A phenylalanine on a loop stands out at this site on a Nocardia deazaflavin-dependent oxidoreductase of the nitroreductase family. Its aromatic ring shares the surface with aliphatic strand residues, a glycine-rich loop and several arginines.

Target: MRAYRWSKGRVGGRLVGCPDARILLLDHVGAKSGVRRTSPLVYIEDGDMVAVAASKAGQPNHPAWFHNLTARPDTTIQLGPETRPVRARVASDAERERLWPKLVAVFPDFEFYQQQAGDRTIPVVILDRR

Starting minibinder: HIDYDNLTPEQLEIVLEGMLMFFFLVSQKYEAEEIVRNEKIREVIEFFERIIEKHEEENKDNPDVILVIRLLKEYFDVYKEEQ

Predicted complex (target, then binder):
């Protein structure tokens, strides 16, 4: 079985001490430039939900991909061998309360990033299958 | 201690996943404009390119490897200073 080693969550984390971290690839279009880009993001699954954090390492501004998805929420992600059409939305406060601890569990630096962000609450973005 | 010239298929997958994690970490800290100007990041990218050049042909029939290599090359192009 030529399996899904990449798709089984063996995503980069072993080399940086985060063995549970999994990376999806997010397609997005530059809001000003129109240029197509692909960003690697740590993600978690919660039931059918896929969630990522707009952390930008705790900097005061959201990352460019967050703004790009606000402008064009219909896009594509790569989850191992699967290319999946998705629609992005910002998690509600209740959803964030549930999902943020799961993101921290797979990549603990998110907790540090939230502390560094000060007054900026790092958004959680849900990527709904469409 | 990893011999990047002689990676097994399993080791190559781990190394490629580490390259994706590197770009995730860099993208968390920097925007593309800043990355292009960062000489140390460019040196790491050049190192990654050499590893990929060494292993790409012999792995061309492995869809997991080729998918990741293709996506990494897109990042190399975005983050390199163009002349």

All structures and outcomes here are inferred from computational predictions, not measured. Each variant makes substitutions in the incumbent, the best binder so far, and is compared with it.

## Variant 1

Problem: What does D64E do in helix 4?

Solution: It is predicted to be neutral. Binder Asp64 has no steady target contact, and the longer glutamate only grazes target Met1, Arg2 and Ala3. The starting design stays.

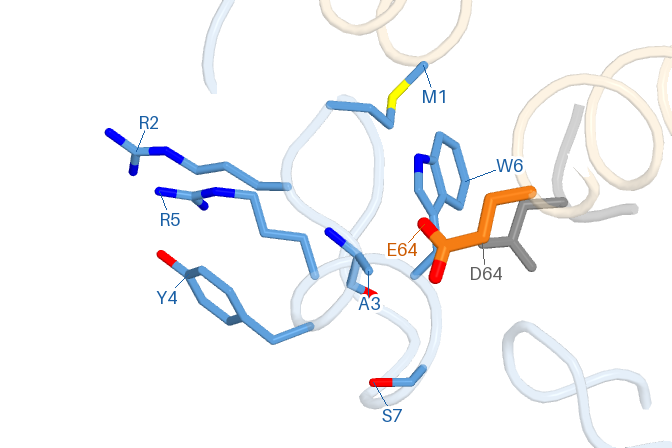
D64E with target Met1 through Ser7; the old side chain is gray, the new one orange and target residues blue. Throughout, dashed lines are the polar contacts of just the one model drawn; the text goes by what most predictions agree on, which may be fewer bonds.

## Variant 2

Problem: How does V26I in helix 1 fare?

Solution: Affinity is expected to stay about the same. Neither valine nor the larger isoleucine engages the target consistently, and the substitution is dropped.

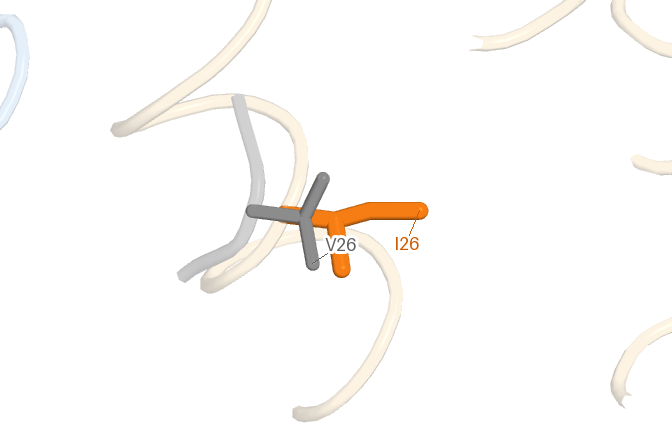
V26I, with no target residue close enough to draw.

## Variant 3

Problem: What follows from F24G/L25Y in helix 1?

Solution: The pair underperforms in silico. Binder Phe24 lies against target Ile23, Pro40, Leu41, Val42, Phe107 and Phe110, while binder Leu25 only brushes the surface. The variant cannot be placed reliably. Removing the ring from this hydrophobic patch is a plausible cause, though neither substitution is tested alone.

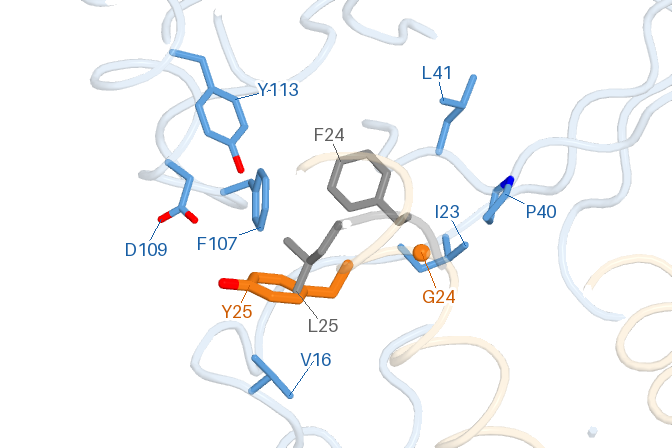
F24G/L25Y with target residues including Ile23, Pro40, Leu41 and Phe107.

## Variant 4

Problem: What is the effect of E17T in helix 1?

Solution: The prediction is neutral, so the incumbent stands. Binder position 17 trades target Val11 for Trp6, which binder Glu13 now also meets, apparently an even exchange.

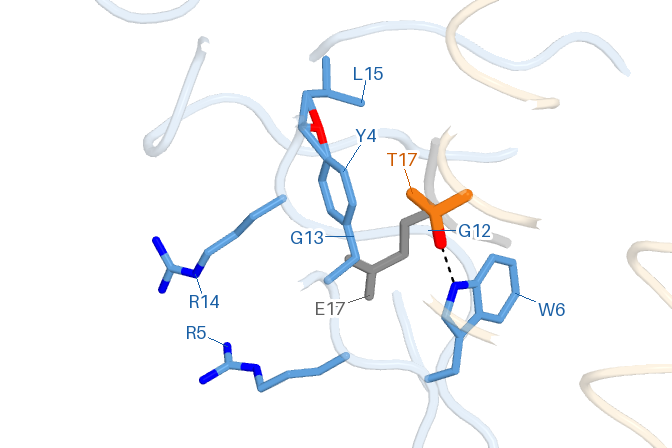
E17T with target residues including Trp6, Gly12 and Leu15.

## Variant 5

Problem: How does the complex respond to Q28V in helix 1?

Solution: Valine is predicted to destabilize it. Binder Gln28 hydrogen-bonds to target Ser55 and the backbones of target Lys56 and Ala57. With valine, no dependable binding mode emerges, probably because its side chain cannot form hydrogen bonds.

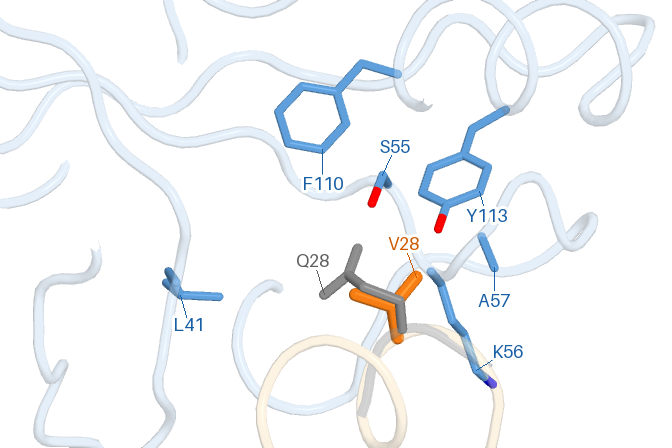
Q28V laid onto the earlier pose, with target residues including Ser55, Lys56 and Ala57.

## Variant 6

Problem: What does E10M do in helix 1?

Solution: It performs comparably in silico and is not kept. Neither side chain holds a target contact. Binder Ser27 gains packing against target Pro40, to no evident advantage.

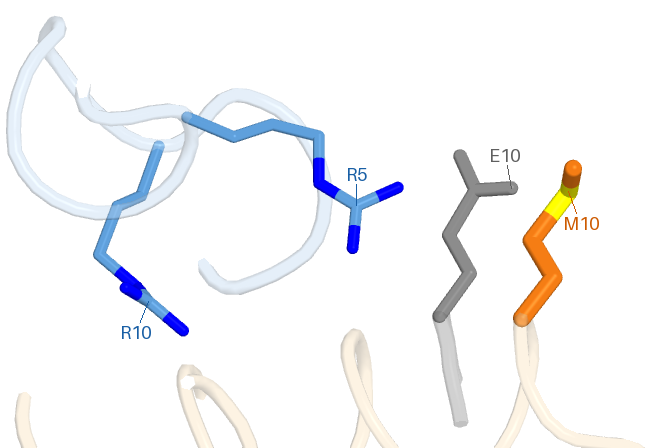
E10M with target Arg5 and Arg10.

## Variant 7

Problem: What happens with F23I in helix 1?

Solution: It is expected to enhance affinity greatly and becomes the incumbent. Binder Phe23 only skims target Pro40, whereas isoleucine rests against it. The binder shifts, bringing its Glu17 onto target Arg14 and Val16, and its Leu20 onto target Gly13. The smaller side chain may let the helix seat better.

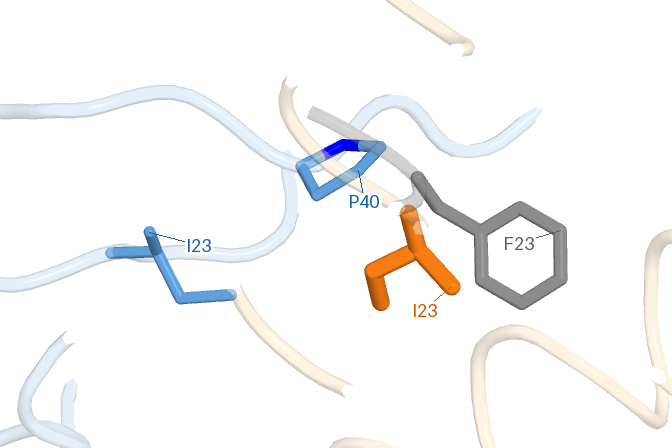
Binder F23I with target Ile23 and Pro40.

## Variant 8

Problem: How does E17K/E39P, in helices 1 and 3, compare?

Solution: It outperforms the incumbent in silico and replaces it. Binder Lys17 keeps the packing and backbone hydrogen bond with target Val16, while exchanging target Arg14 for Leu15. Binder position 39 has no steady contact before or after. Lysine's long aliphatic stem may suit this loop, but the credit cannot be divided.

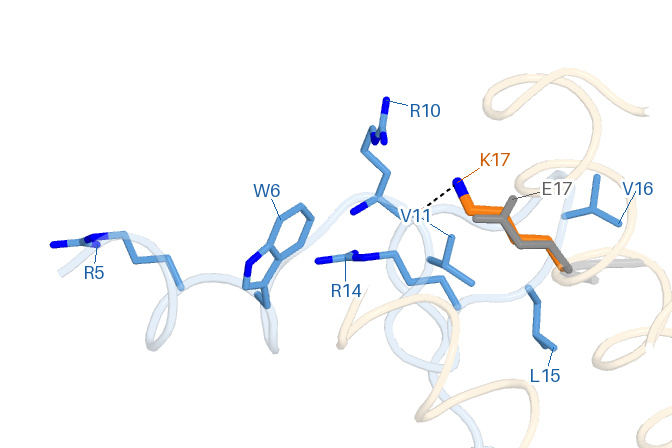
E17K with target residues including Arg14, Leu15 and Val16.

## Variant 9

Problem: What does I23F do to helix 1 in this background?

Solution: Restoring phenylalanine is predicted to be strongly deleterious. Contact with target Pro40 dwindles and the binder moves. Its Gln28 gains contacts with target Lys56 and Ala57, but its Met21 leaves target Val16 and its Glu74 leaves target Leu25. Again, the ring seems to hinder seating.

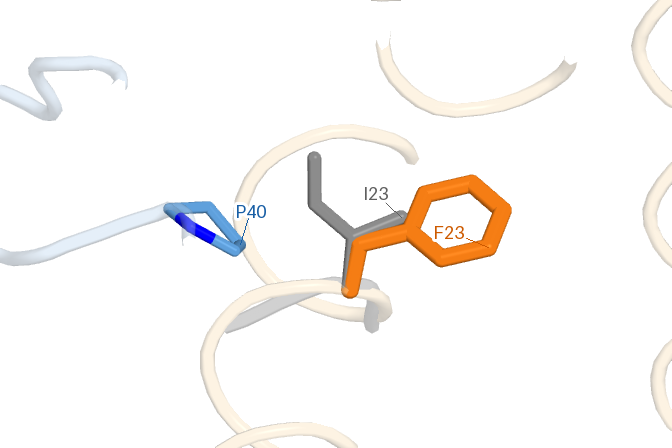
I23F with target Pro40.

## Variant 10

Problem: How does Y75V in helix 4 fare?

Solution: It is expected to reduce affinity. Valine still meets target Leu25 and Pro40, but binder Glu74 and Glu81 lose salt bridges to target Arg36, and binder Val78 leaves target Arg37. Gains along helix 1 do not compensate. Tyrosine's bulk may help position helix 4.

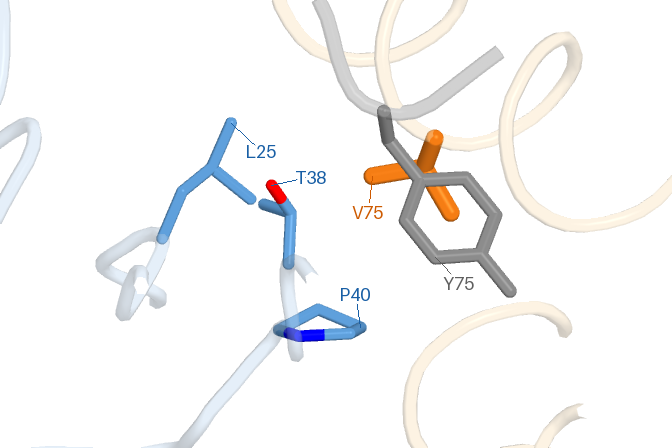
Y75V with target Leu25, Thr38 and Pro40.

## Variant 11

Problem: What comes of H55Q in helix 3?

Solution: It is predicted to destabilize the complex severely. Binder His55 has no lasting target contact, yet the variant's placement becomes uncertain. Contacts do not explain this; histidine may support the binder's own fold.

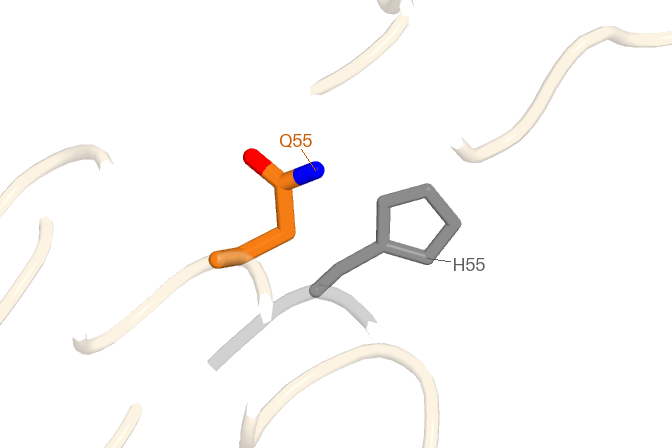
H55Q, with no target residue within drawing range.

## Variant 12

Problem: What does L20F/D64F do in helices 1 and 4?

Solution: The pair underperforms in silico by a wide margin. Binder position 20 moves from target Gly13 to Ile23, and position 64 from grazing target Arg10 through Gly12 to packing against Trp6. The shifted binder gains other contacts, but its Gln28 loses target Ser55 and its Phe24 loses target Phe110. Either new ring could be displacing it.

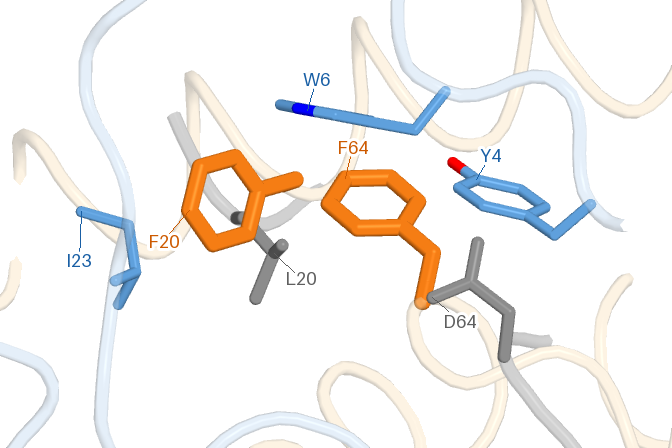
L20F/D64F, the old binder laid onto the new pose, with target Tyr4, Trp6 and Ile23.

## Variant 13

Problem: How does L71M/E81A in helix 4 compare?

Solution: It is predicted to be neutral and is not carried forward. Binder Met71 retains target Leu25 and adds target Ile23, while binder Ala81 gives up the salt bridge to target Arg36. Both effects may be small, or they may cancel.

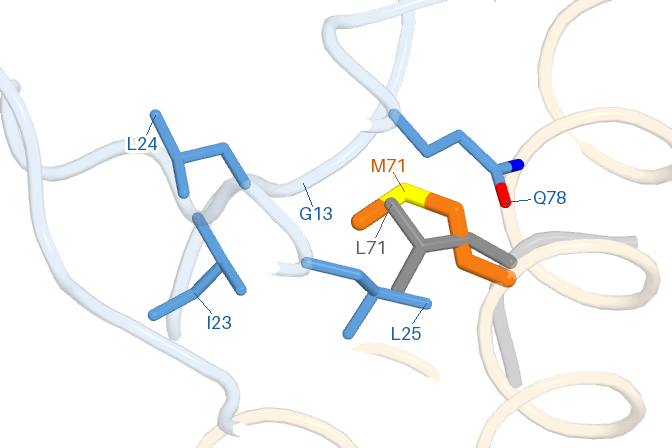
L71M with target residues including Ile23, Leu25 and Gln78.

## Variant 14

Problem: What is the effect of Q28I in helix 1?

Solution: Isoleucine is expected to reduce affinity sharply. Binder Gln28 hydrogen-bonds to target Ser55 and, backbone to backbone, to target Ala57. Like valine, isoleucine leaves the docking unresolved, suggesting that branched hydrocarbons cannot replace the amide.

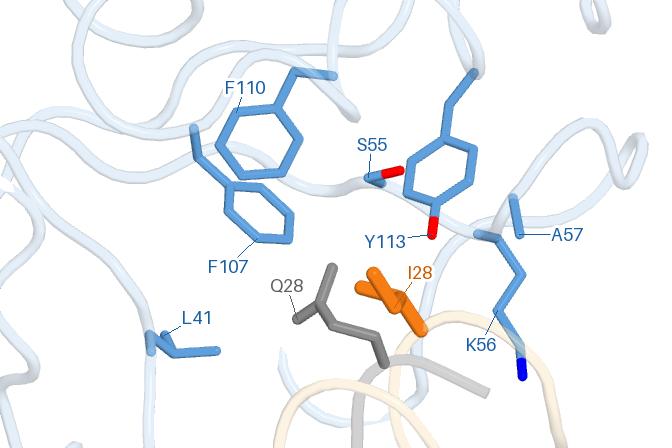
Q28I with target residues including Ser55, Lys56 and Ala57.

## Variant 15

Problem: What happens with L71V in helix 4?

Solution: The substitution is predicted to be highly deleterious. Valine still touches target Leu25, but the pose changes. Binder Leu25 gains target Phe107, while helix 4 loses its salt bridges to target Arg36 and packing against target Arg37. Since methionine is tolerated alongside E81A, reach probably matters here.

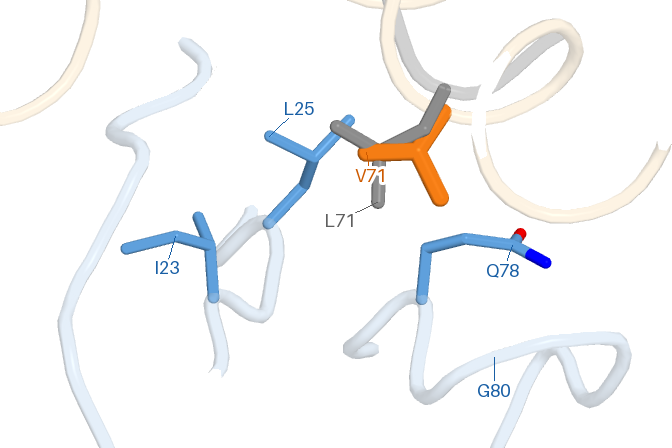
L71V with target Ile23, Leu25, Gln78 and Gly80.

## Variant 16

Problem: What does K60P do in the loop before helix 4?

Solution: It is predicted to be beneficial and becomes the incumbent. Neither residue contacts the target steadily, but the binder repositions. Its Pro63 gains target Arg10 and Val11, and its Met21 gains target Cys18. Binder Ile23, Phe24 and Ala32 lose target Pro40, Phe110 and Arg37, respectively. Proline may act indirectly by stiffening the loop.

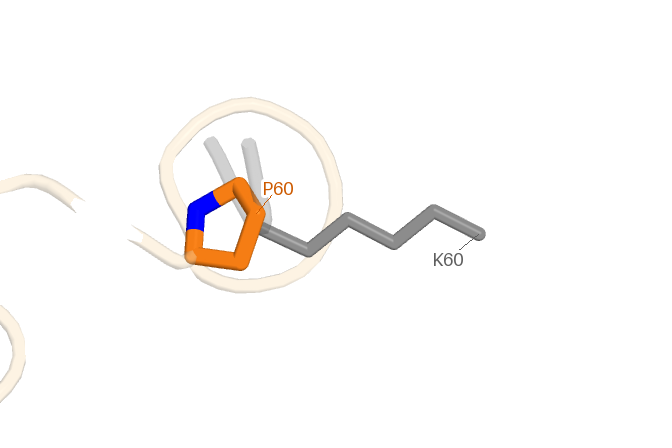
K60P, the old binder laid onto the new pose, with no target residue near enough to draw.

## What the predictions favor

The best design carries E17K/F23I/E39P/K60P and far outperforms the start in silico, with a confidently predicted interface.

Final sequence: HIDYDNLTPEQLEIVLKGMLMFIFLVSQKYEAEEIVRNPKIREVIEFFERIIEKHEEENPDNPDVILVIRLLKEYFDVYKEEQ

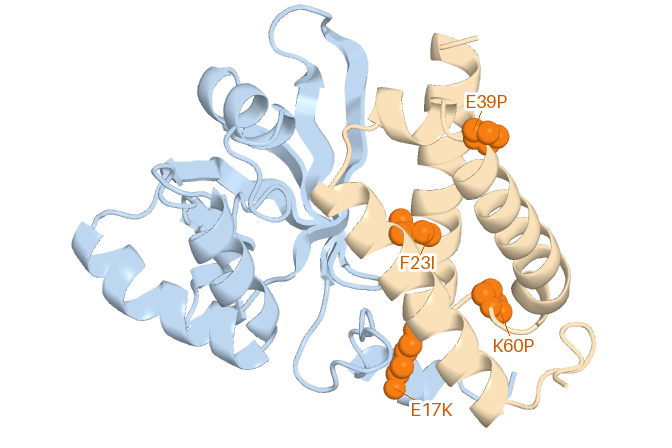
The final complex, with the target pale blue, the binder pale orange and side chains that differ from the start as orange spheres.

On binder helix 1, the predictions favor aromatic Phe24 against target Leu41, Val42 and Phe107, and the amide of Gln28 beside target Ser55. They prefer isoleucine to phenylalanine at binder position 23, although its contact with target Pro40 does not persist. Binder Lys17, Leu20 and Met21 lay aliphatic chains along the target loop from Gly13 to Cys18.

On binder helix 4, they favor leucine or possibly methionine at position 71, over target Leu25, and tyrosine at 75. In the final model, binder Arg70 pairs with target Asp27, and binder Glu33 and Glu81 with target Arg37. Away from the interface, binder His55 and Pro60 are preferred.

The predictions argue against valine or isoleucine at binder position 28, valine at 71 or 75, glutamine at 55, and the pairs F24G/L25Y and L20F/D64F.